The target is the regulatory protein TetR from Eubacteriales.

Target sequence: MGEITCTQTQEWIISALLSLMNKKIYREITIVDIVSEAHIGRRTFYRYFRSKDDILLLYSNVIMKDFAEIILSKNEMTLYSVSLSYFEFWNKHLDLLILLRKSNMLYFIGDRLPEFMVKVAVMVEHINPDEVAFTKDNQDSYYYAHFFNIGGYWSITTRWLEKEHRESPEEMAKIIEEIVYRKL

Starting sequence of the 89-residue minibinder: SIKERIDKLFREMIDYLYDFSLKNNDQEAFEDAIREPLSELTLEEKRFLFEHRGRYFFFYFFFGPPGSAYAVDEVFRILKEELEEEEKK

Predicted starting complex, target first:
Amino acid sequence: MGEITCTQTQEWIISALLSLMNKKIYREITIVDIVSEAHIGRRTFYRYFRSKDDILLLYSNVIMKDFAEIILSKNEMTLYSVSLSYFEFWNKHLDLLILLRKSNMLYFIGDRLPEFMVKVAVMVEHINPDEVAFTKDNQDSYYYAHFFNIGGYWSITTRWLEKEHRESPEEMAKIIEEIVYRKL
Amino acid sequence: SIKERIDKLFREMIDYLYDFSLKNNDQEAFEDAIREPLSELTLEEKRFLFEHRGRYFFFYFFFGPPGSAYAVDEVFRILKEELEEEEKK
Repeated sequence: MGEITCTQTQEWIISALLSLMNKKIYREITIVDIVSEAHIGRRTFYRYFRSKDDILLLYSNVIMKDFAEIILSKNEMTLYSVSLSYFEFWNKHLDLLILLRKSNMLYFIGDRLPEFMVKVAVMVEHINPDEVAFTKDNQDSYYYAHFFNIGGYWSITTRWLEKEHRESPEEMAKIIEEIVYRKL
Repeated sequence: SIKERIDKLFREMIDYLYDFSLKNNDQEAFEDAIREPLSELTLEEKRFLFEHRGRYFFFYFFFGPPGSAYAVDEVFRILKEELEEEEKK
């Protein structure tokens, strides 16, 4: 079962957290604030989550399905189309990135993005983690290549987010294609 | 076993092409380095590989050496040409 789903109660709790992040800095949000906003009891909250970070982690994993769906909607799987899908995905979830930036929490995504991308790979192409194992027999190249590639994308994403007039997903995909193809 | 065999062969081909491109900037020689390992595949194996091209690209996009996506794109461009040639026969 590789499907990531939420119960209705989990959706209420996620919505409450996101709503509160519009009003105040993440660090200042309490469990009491969340349960009040979601109209639930503390006992119900703790049945699903141990902390507010667990809420954010669940939501982050759930939205990765959107990235996989966007990738699968393209007719071809190329550097351009996957890069386009990547920025279309973040453009769709721009509000989350802005809330995280406001709370100085972009690292929450950045630190976890390599792991999230493995989950997307499973959803899109059903890549078995064991299939990656032979890649990691030589851990100094392919293992670090993954972190290098994703780190590059994340660095570009955070710069893109900072711009007043952000490039379109199409413009960003072209830029990445030019960076990669120019030297081969 | 067919999938596993093709996965391994593709990995070896991309690793070779990456090493080749570090030592040689001749596009014709690069393309010949693609055609050689492809020539060892049966028509059925070539069709399987092309049908699943998204999987191979996606794997190397996330897990391959920087720039391996270009090599993958070139492999499938050439493979498509070879398959189209076979269909004309």

All structures and binding outcomes described here are computed predictions, not measurements.

The first design carries Y70Q in binder helix 4, where the tyrosine rests against target Y181 and L184. With Y70Q, predicted binding holds steady. The glutamine still reaches target Y181 but not L184, suggesting that neither the ring nor the L184 contact is essential. The starting sequence remains the working design.

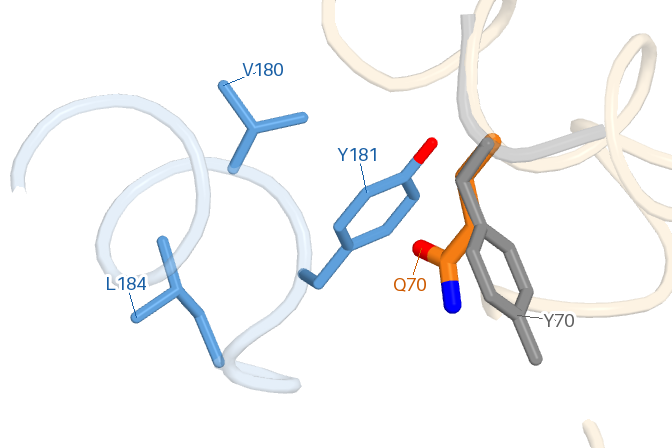
Y70Q near target V180, Y181 and L184, with the old side chain in gray, the new one in orange and target residues in blue. In every panel, a dashed line is a polar contact in that particular model; the text follows the consensus of the predictions, so the two can differ.

R11K replaces a helix 1 arginine that lies against target Y142 and hydrogen-bonds to it. The computed outcome for engagement of the target is essentially no change. The lysine touches Y142 without the hydrogen bond, so that bond probably contributes little. The mutation is not kept.

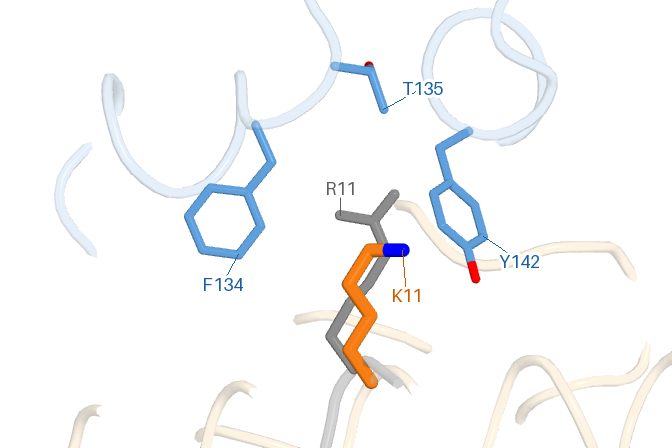
R11K with target F134, T135 and Y142.

The next design combines F58H, F63M and P65K. In binder helix 3, F58 contacts target I71, M77, V120, A121 and E125, and F63 contacts target V118, A121 and H146; P65, in the following loop, meets target Y142. Per the model, the combination probably leaves recognition intact. H58 retains only A121, M63 touches target F134 and H146, and K65 has no stable partner. These positions appear to allow some variation, though individual effects could offset one another. The working design is unchanged.

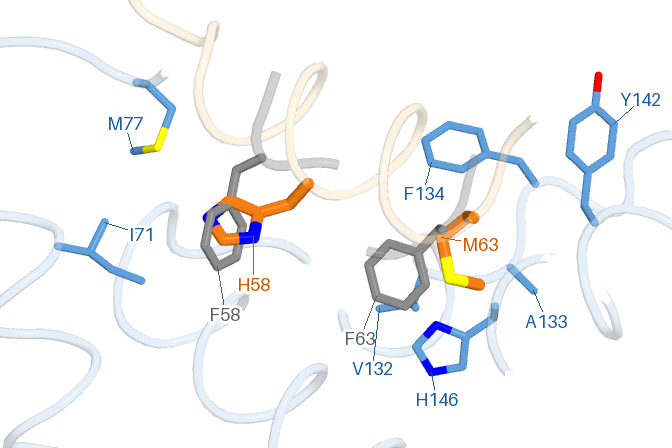
F63M and F58H with target I71, M77, F134, Y142 and H146.

P65T alters only the loop proline that sits against target Y142. This variant is predicted to be destabilizing for binding and is set aside. The binder can no longer be placed reliably on the target, so contacts offer no explanation. Since lysine is tolerated here alongside other mutations, proline itself may not be required.

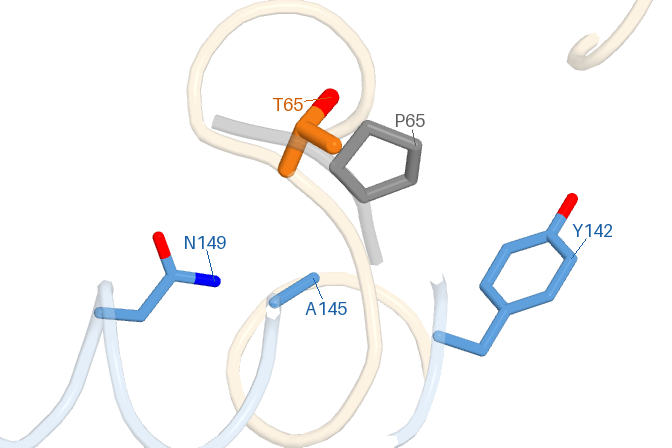
P65T with target Y142, A145 and N149.

F63I exchanges the ring contacting target V118, A121 and H146 for a smaller, branched side chain. The binder's modelled hold on the target becomes tighter. I63 lies against target V132 and Y142, while binder D73 gains a hydrogen bond to the backbone of target L79 and packing against Y181. A small resettling of the interface may be responsible. F63I enters the working design.

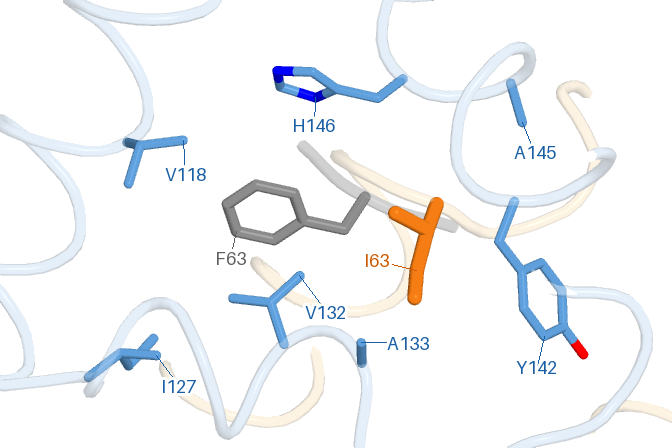
F63I with target V118, V132, Y142 and H146.

A69I enlarges a helix 4 alanine that touches target L79. The mutation renders the binder far more potent in predicted binding. I69 has the same partner, and nearby binder F61 gains contact with target V82 and M117, and binder F62 with target V118. The larger hydrophobic side chain probably covers L79 more fully and helps seat helix 3. A69I is carried forward with F63I.

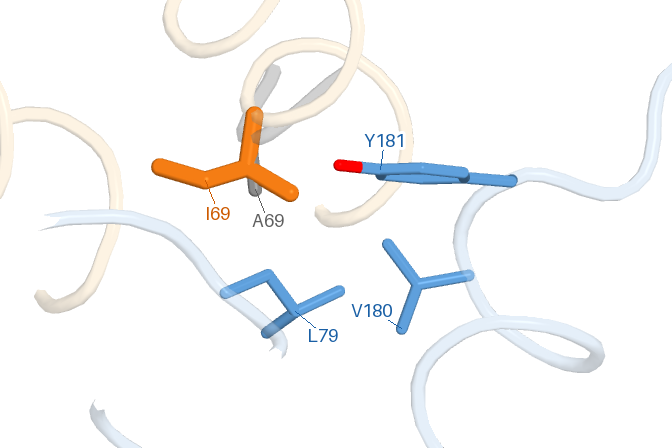
A69I with target L79, V180 and Y181.

F58I removes a ring that now lies against target M77, A121 and E125. With F58I, predicted binding weakens sharply. The isoleucine keeps those partners and adds target I127, but binder F61 loses target M117 and a backbone hydrogen bond to N149, and binder F62 loses target V118. Given the earlier tolerance of histidine, a flat ring may fit here better than a branched chain. F58 stays.

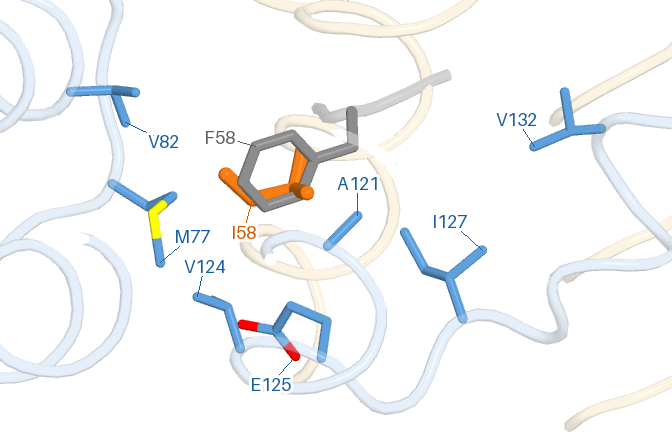
F58I with target M77, A121, E125 and I127.

R11L, S21T and F58D are introduced together. In the working design, R11 has no stable target partner, S21 grazes target K183, and F58 contacts target M77, A121 and E125. The computed outcome for engagement is a large loss. Neither L11 nor T21 holds a contact, and D58 trades the ring's partners for target H126, to which it hydrogen-bonds. A carboxylate plausibly suits this largely nonpolar patch beside E125 poorly, although its effect is not isolated. None of the mutations is kept.

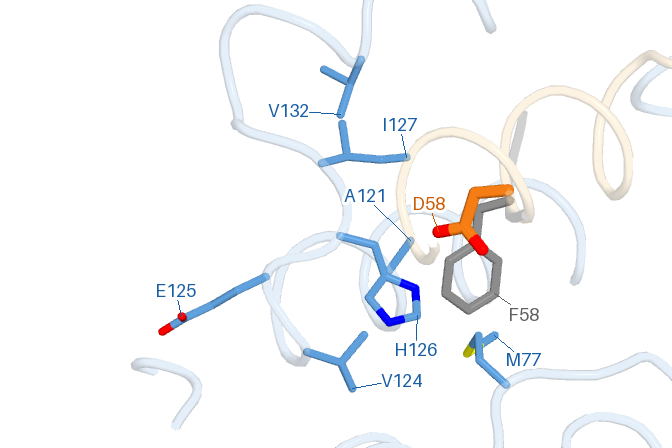
F58D with target M77, A121, E125 and H126.

F62L trims a helix 3 residue that contacts target M117, V118, A121, V132, H146 and I150 and makes a backbone hydrogen bond to N149. Per the model, recognition of the target is probably preserved. The leucine touches only M117 and H146, with backbone hydrogen bonds to H146 and N149, while binder P66 regains contact with target F148. A medium-sized hydrophobic side chain seems sufficient, but the working design stays as it is.

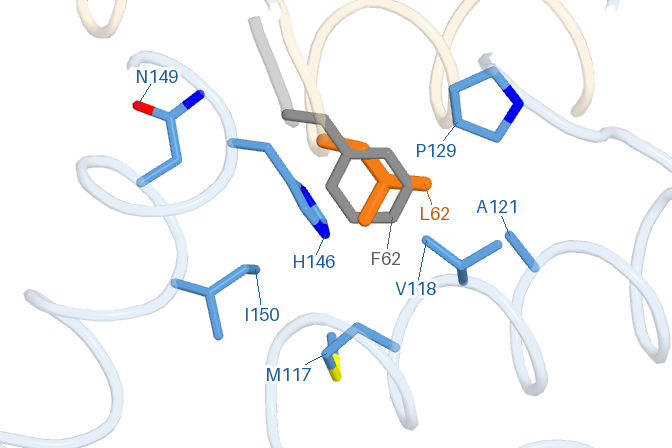
F62L with target M117, V118, H146, N149 and I150.

Another design joins F62V, I69V and Y70R. Binder F62 occupies the target patch around M117 and H146, I69 covers target L79, and Y70 meets target Y181 and K183. The predicted verdict is strongly destabilizing for binding. V62 keeps only H146 and the backbone bond to target N149, V69 still touches L79, and R70 retains Y181. Shrinking two hydrophobic side chains may leave the interface underfilled, though no single mutation can be blamed. The set is discarded.

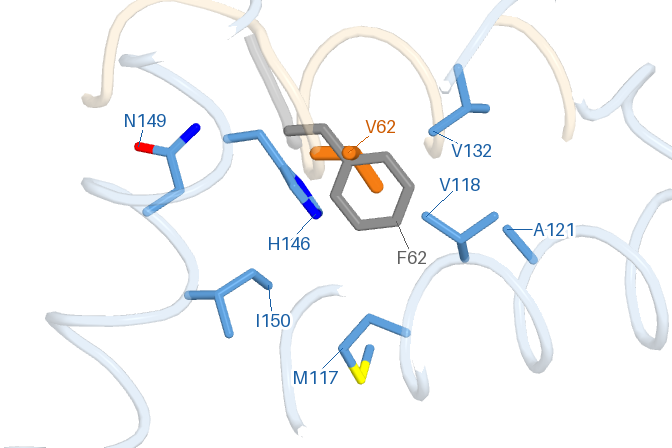
F62V with target M117, V118, H146, N149 and I150.

F59A, F62L and I63F all fall in helix 3, with I63F restoring the starting residue. Beforehand, F59 touches target F134, F62 the target patch around M117, and I63 target F134, Y142 and H146. Their effect on the binder's modelled hold is to tighten it. A59 still meets F134, L62 contacts target M117, V118 and H146, and F63 spans target V132, A133, Y142 and H146. Because F62L alone is neutral and isoleucine was previously favored at 63, the positions may be coupled, with smaller neighbors making room for the ring. All three mutations join A69I in the working design.

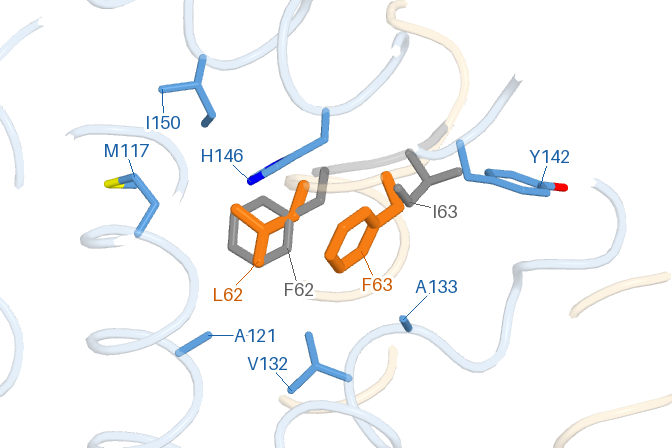
F62L and I63F with target M117, V132, A133, Y142 and H146.

L22R, G54N and G67M alter residues that only brush the target: L22 at target R182, G54 at target M77 and E125, and G67 at target V180. Together they render the binder far less potent in predicted binding. R22 has no lasting contact, N54 meets M77 and hydrogen-bonds to E125, and M67 rests on V180, but binder F61 loses target M117. Side chains at the glycine positions may disturb the seating of helix 3, although the effects cannot be separated. The working design is retained.

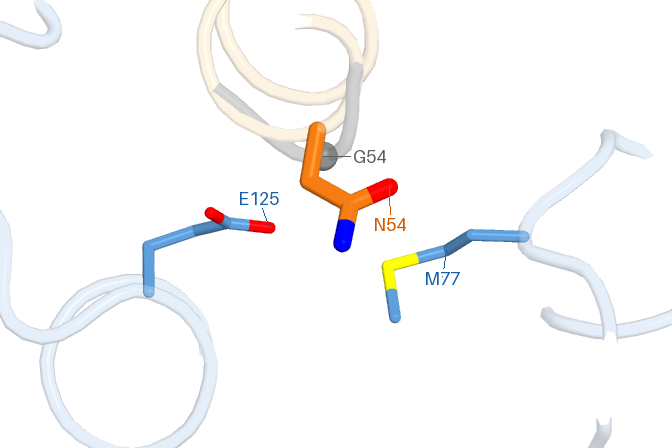
G54N with target M77 and E125.

Y18W, F57Y and Y60M come as a group. Binder Y18 lightly touches target R182, F57 lies across target M77, T78, L79 and V82, and Y60 contacts target T135. With these mutations, computed binding weakens greatly. W18 has no stable partner, Y57 loses L79 and V82, and M60 shifts to target F134 and Y142. One possible cause is that the added hydroxyl at 57 is poorly accommodated among nonpolar residues, but the other mutations may contribute. None is adopted.

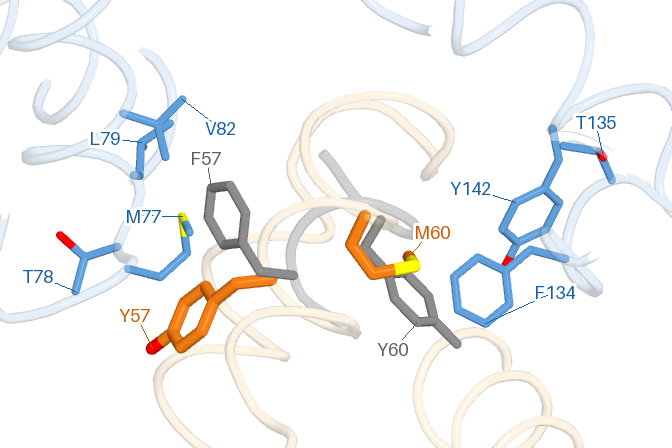
F57Y and Y60M with target M77, L79, V82, F134, T135 and Y142.

G67V places a branched side chain early in helix 4, where glycine just reaches target V180. The predicted outcome for engagement is a loss. The valine makes no consistent target contact, and binder L62 loses target M117. Glycine may suit the tight geometry next to the loop, an inference that also fits the design containing G67M. G67 stays.

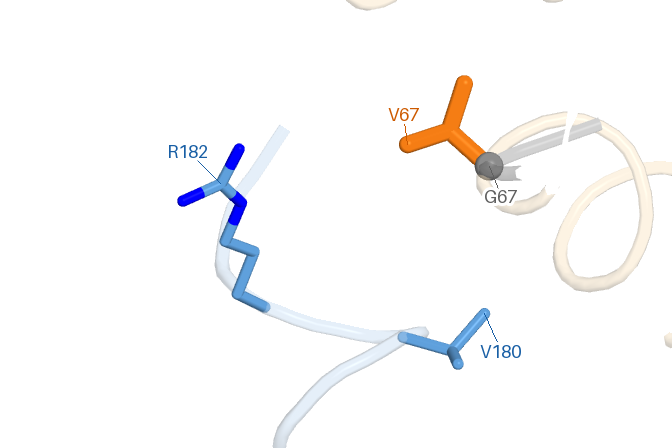
G67V with target V180 and R182.

F57L replaces the ring spanning target M77, T78, L79 and V82. Per the model, it probably impairs recognition severely. Like tyrosine, leucine keeps M77 and T78 but misses L79 and V82, suggesting that this site needs both the reach and the nonpolar tip of phenylalanine. The working design keeps F57.

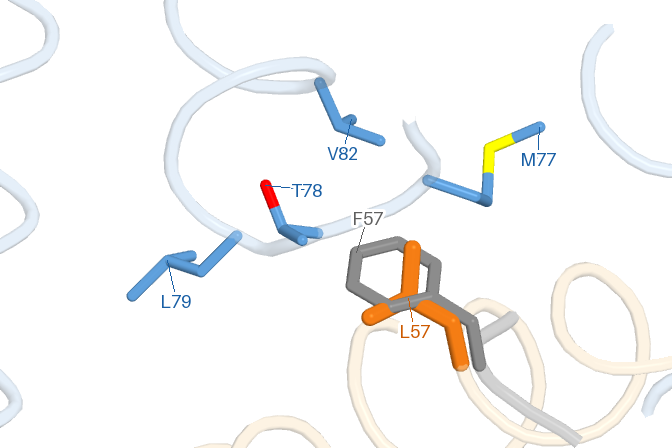
F57L with target M77, T78, L79 and V82.

F61T puts a small polar residue in place of the helix 3 ring that contacts target L79, V82, M117 and Y153. The variant is predicted to be strongly destabilizing for binding. No reliable bound arrangement emerges, so new contacts cannot be assigned, but the ring probably serves as an anchor in this hydrophobic pocket. F61 is retained.

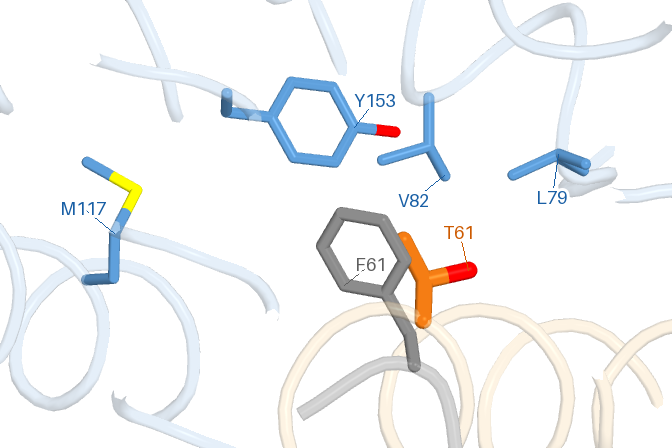
F61T with target L79, V82, M117 and Y153.

A59Q lengthens the alanine beside target F134. The binder's modelled hold is neither tighter nor looser. The glutamine contacts target V132 and F134 and hydrogen-bonds to the backbone of E131, gains that may be offset by the cost of ordering and desolvating a flexible polar side chain. The mutation is not carried forward.

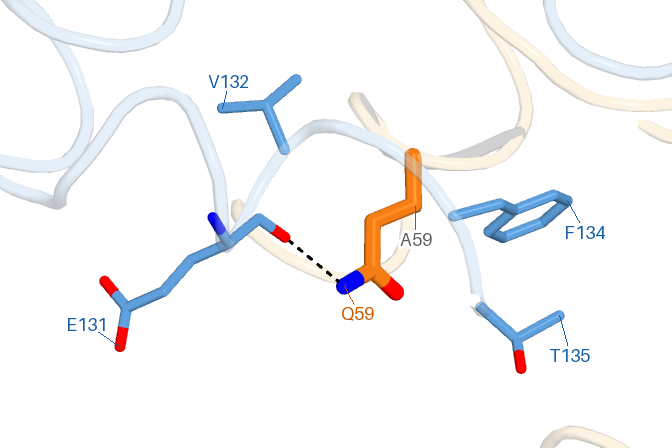
A59Q with target E131, V132, F134 and T135.

The best design overall differs from the start by F59A, F62L and A69I, and its predicted binding is far better, with a confidently modelled interface.

Final sequence: SIKERIDKLFREMIDYLYDFSLKNNDQEAFEDAIREPLSELTLEEKRFLFEHRGRYFFAYFLFGPPGSIYAVDEVFRILKEELEEEEKK

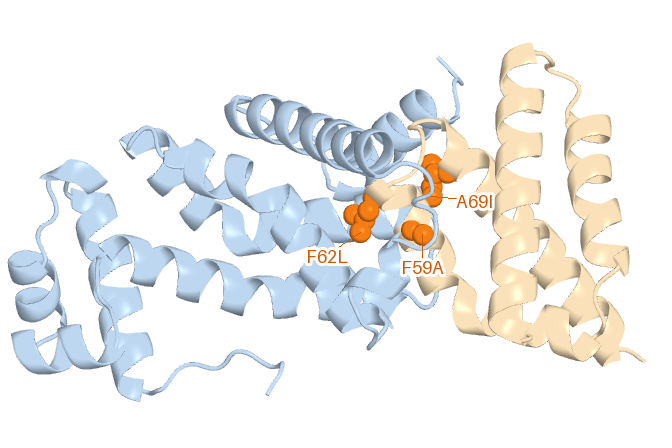
The final complex, with the target in pale blue, the binder in pale orange and the side chains changed by F59A, F62L and A69I as orange spheres.

The predictions favor a mainly hydrophobic binding face built from helix 3 and the beginning of helix 4. Phenylalanines at binder positions 57, 58 and 61 cover the target surface formed by M77, L79, V82, M117, A121 and Y153, and isoleucine at 69 is strongly preferred to alanine against target L79. Binder position 62 accepts leucine or phenylalanine against target M117 and H146. Position 63 favors a hydrophobic residue near target V132 and Y142, with phenylalanine doing well when 59 and 62 are smaller. Hydrogen bonds from the binder's G64 backbone to target N149, and from binder D73 to target Y181 and the L79 backbone, border this core, although neither position is varied. Binder positions 11, 59 and 70 tolerate some polar substitutions.

The predictions argue against replacing the rings at binder positions 57, 58 and 61 with aliphatic or small polar residues, and against threonine at 65 or bulk at 67. Less directly, they disfavor a hydroxyl on the ring at 57, a negative charge at 58, and valines at 62 and 69 together. Added hydrogen bonds at the rim bring no evident predicted gain, so the priority is to keep the hydrophobic core filled and well seated.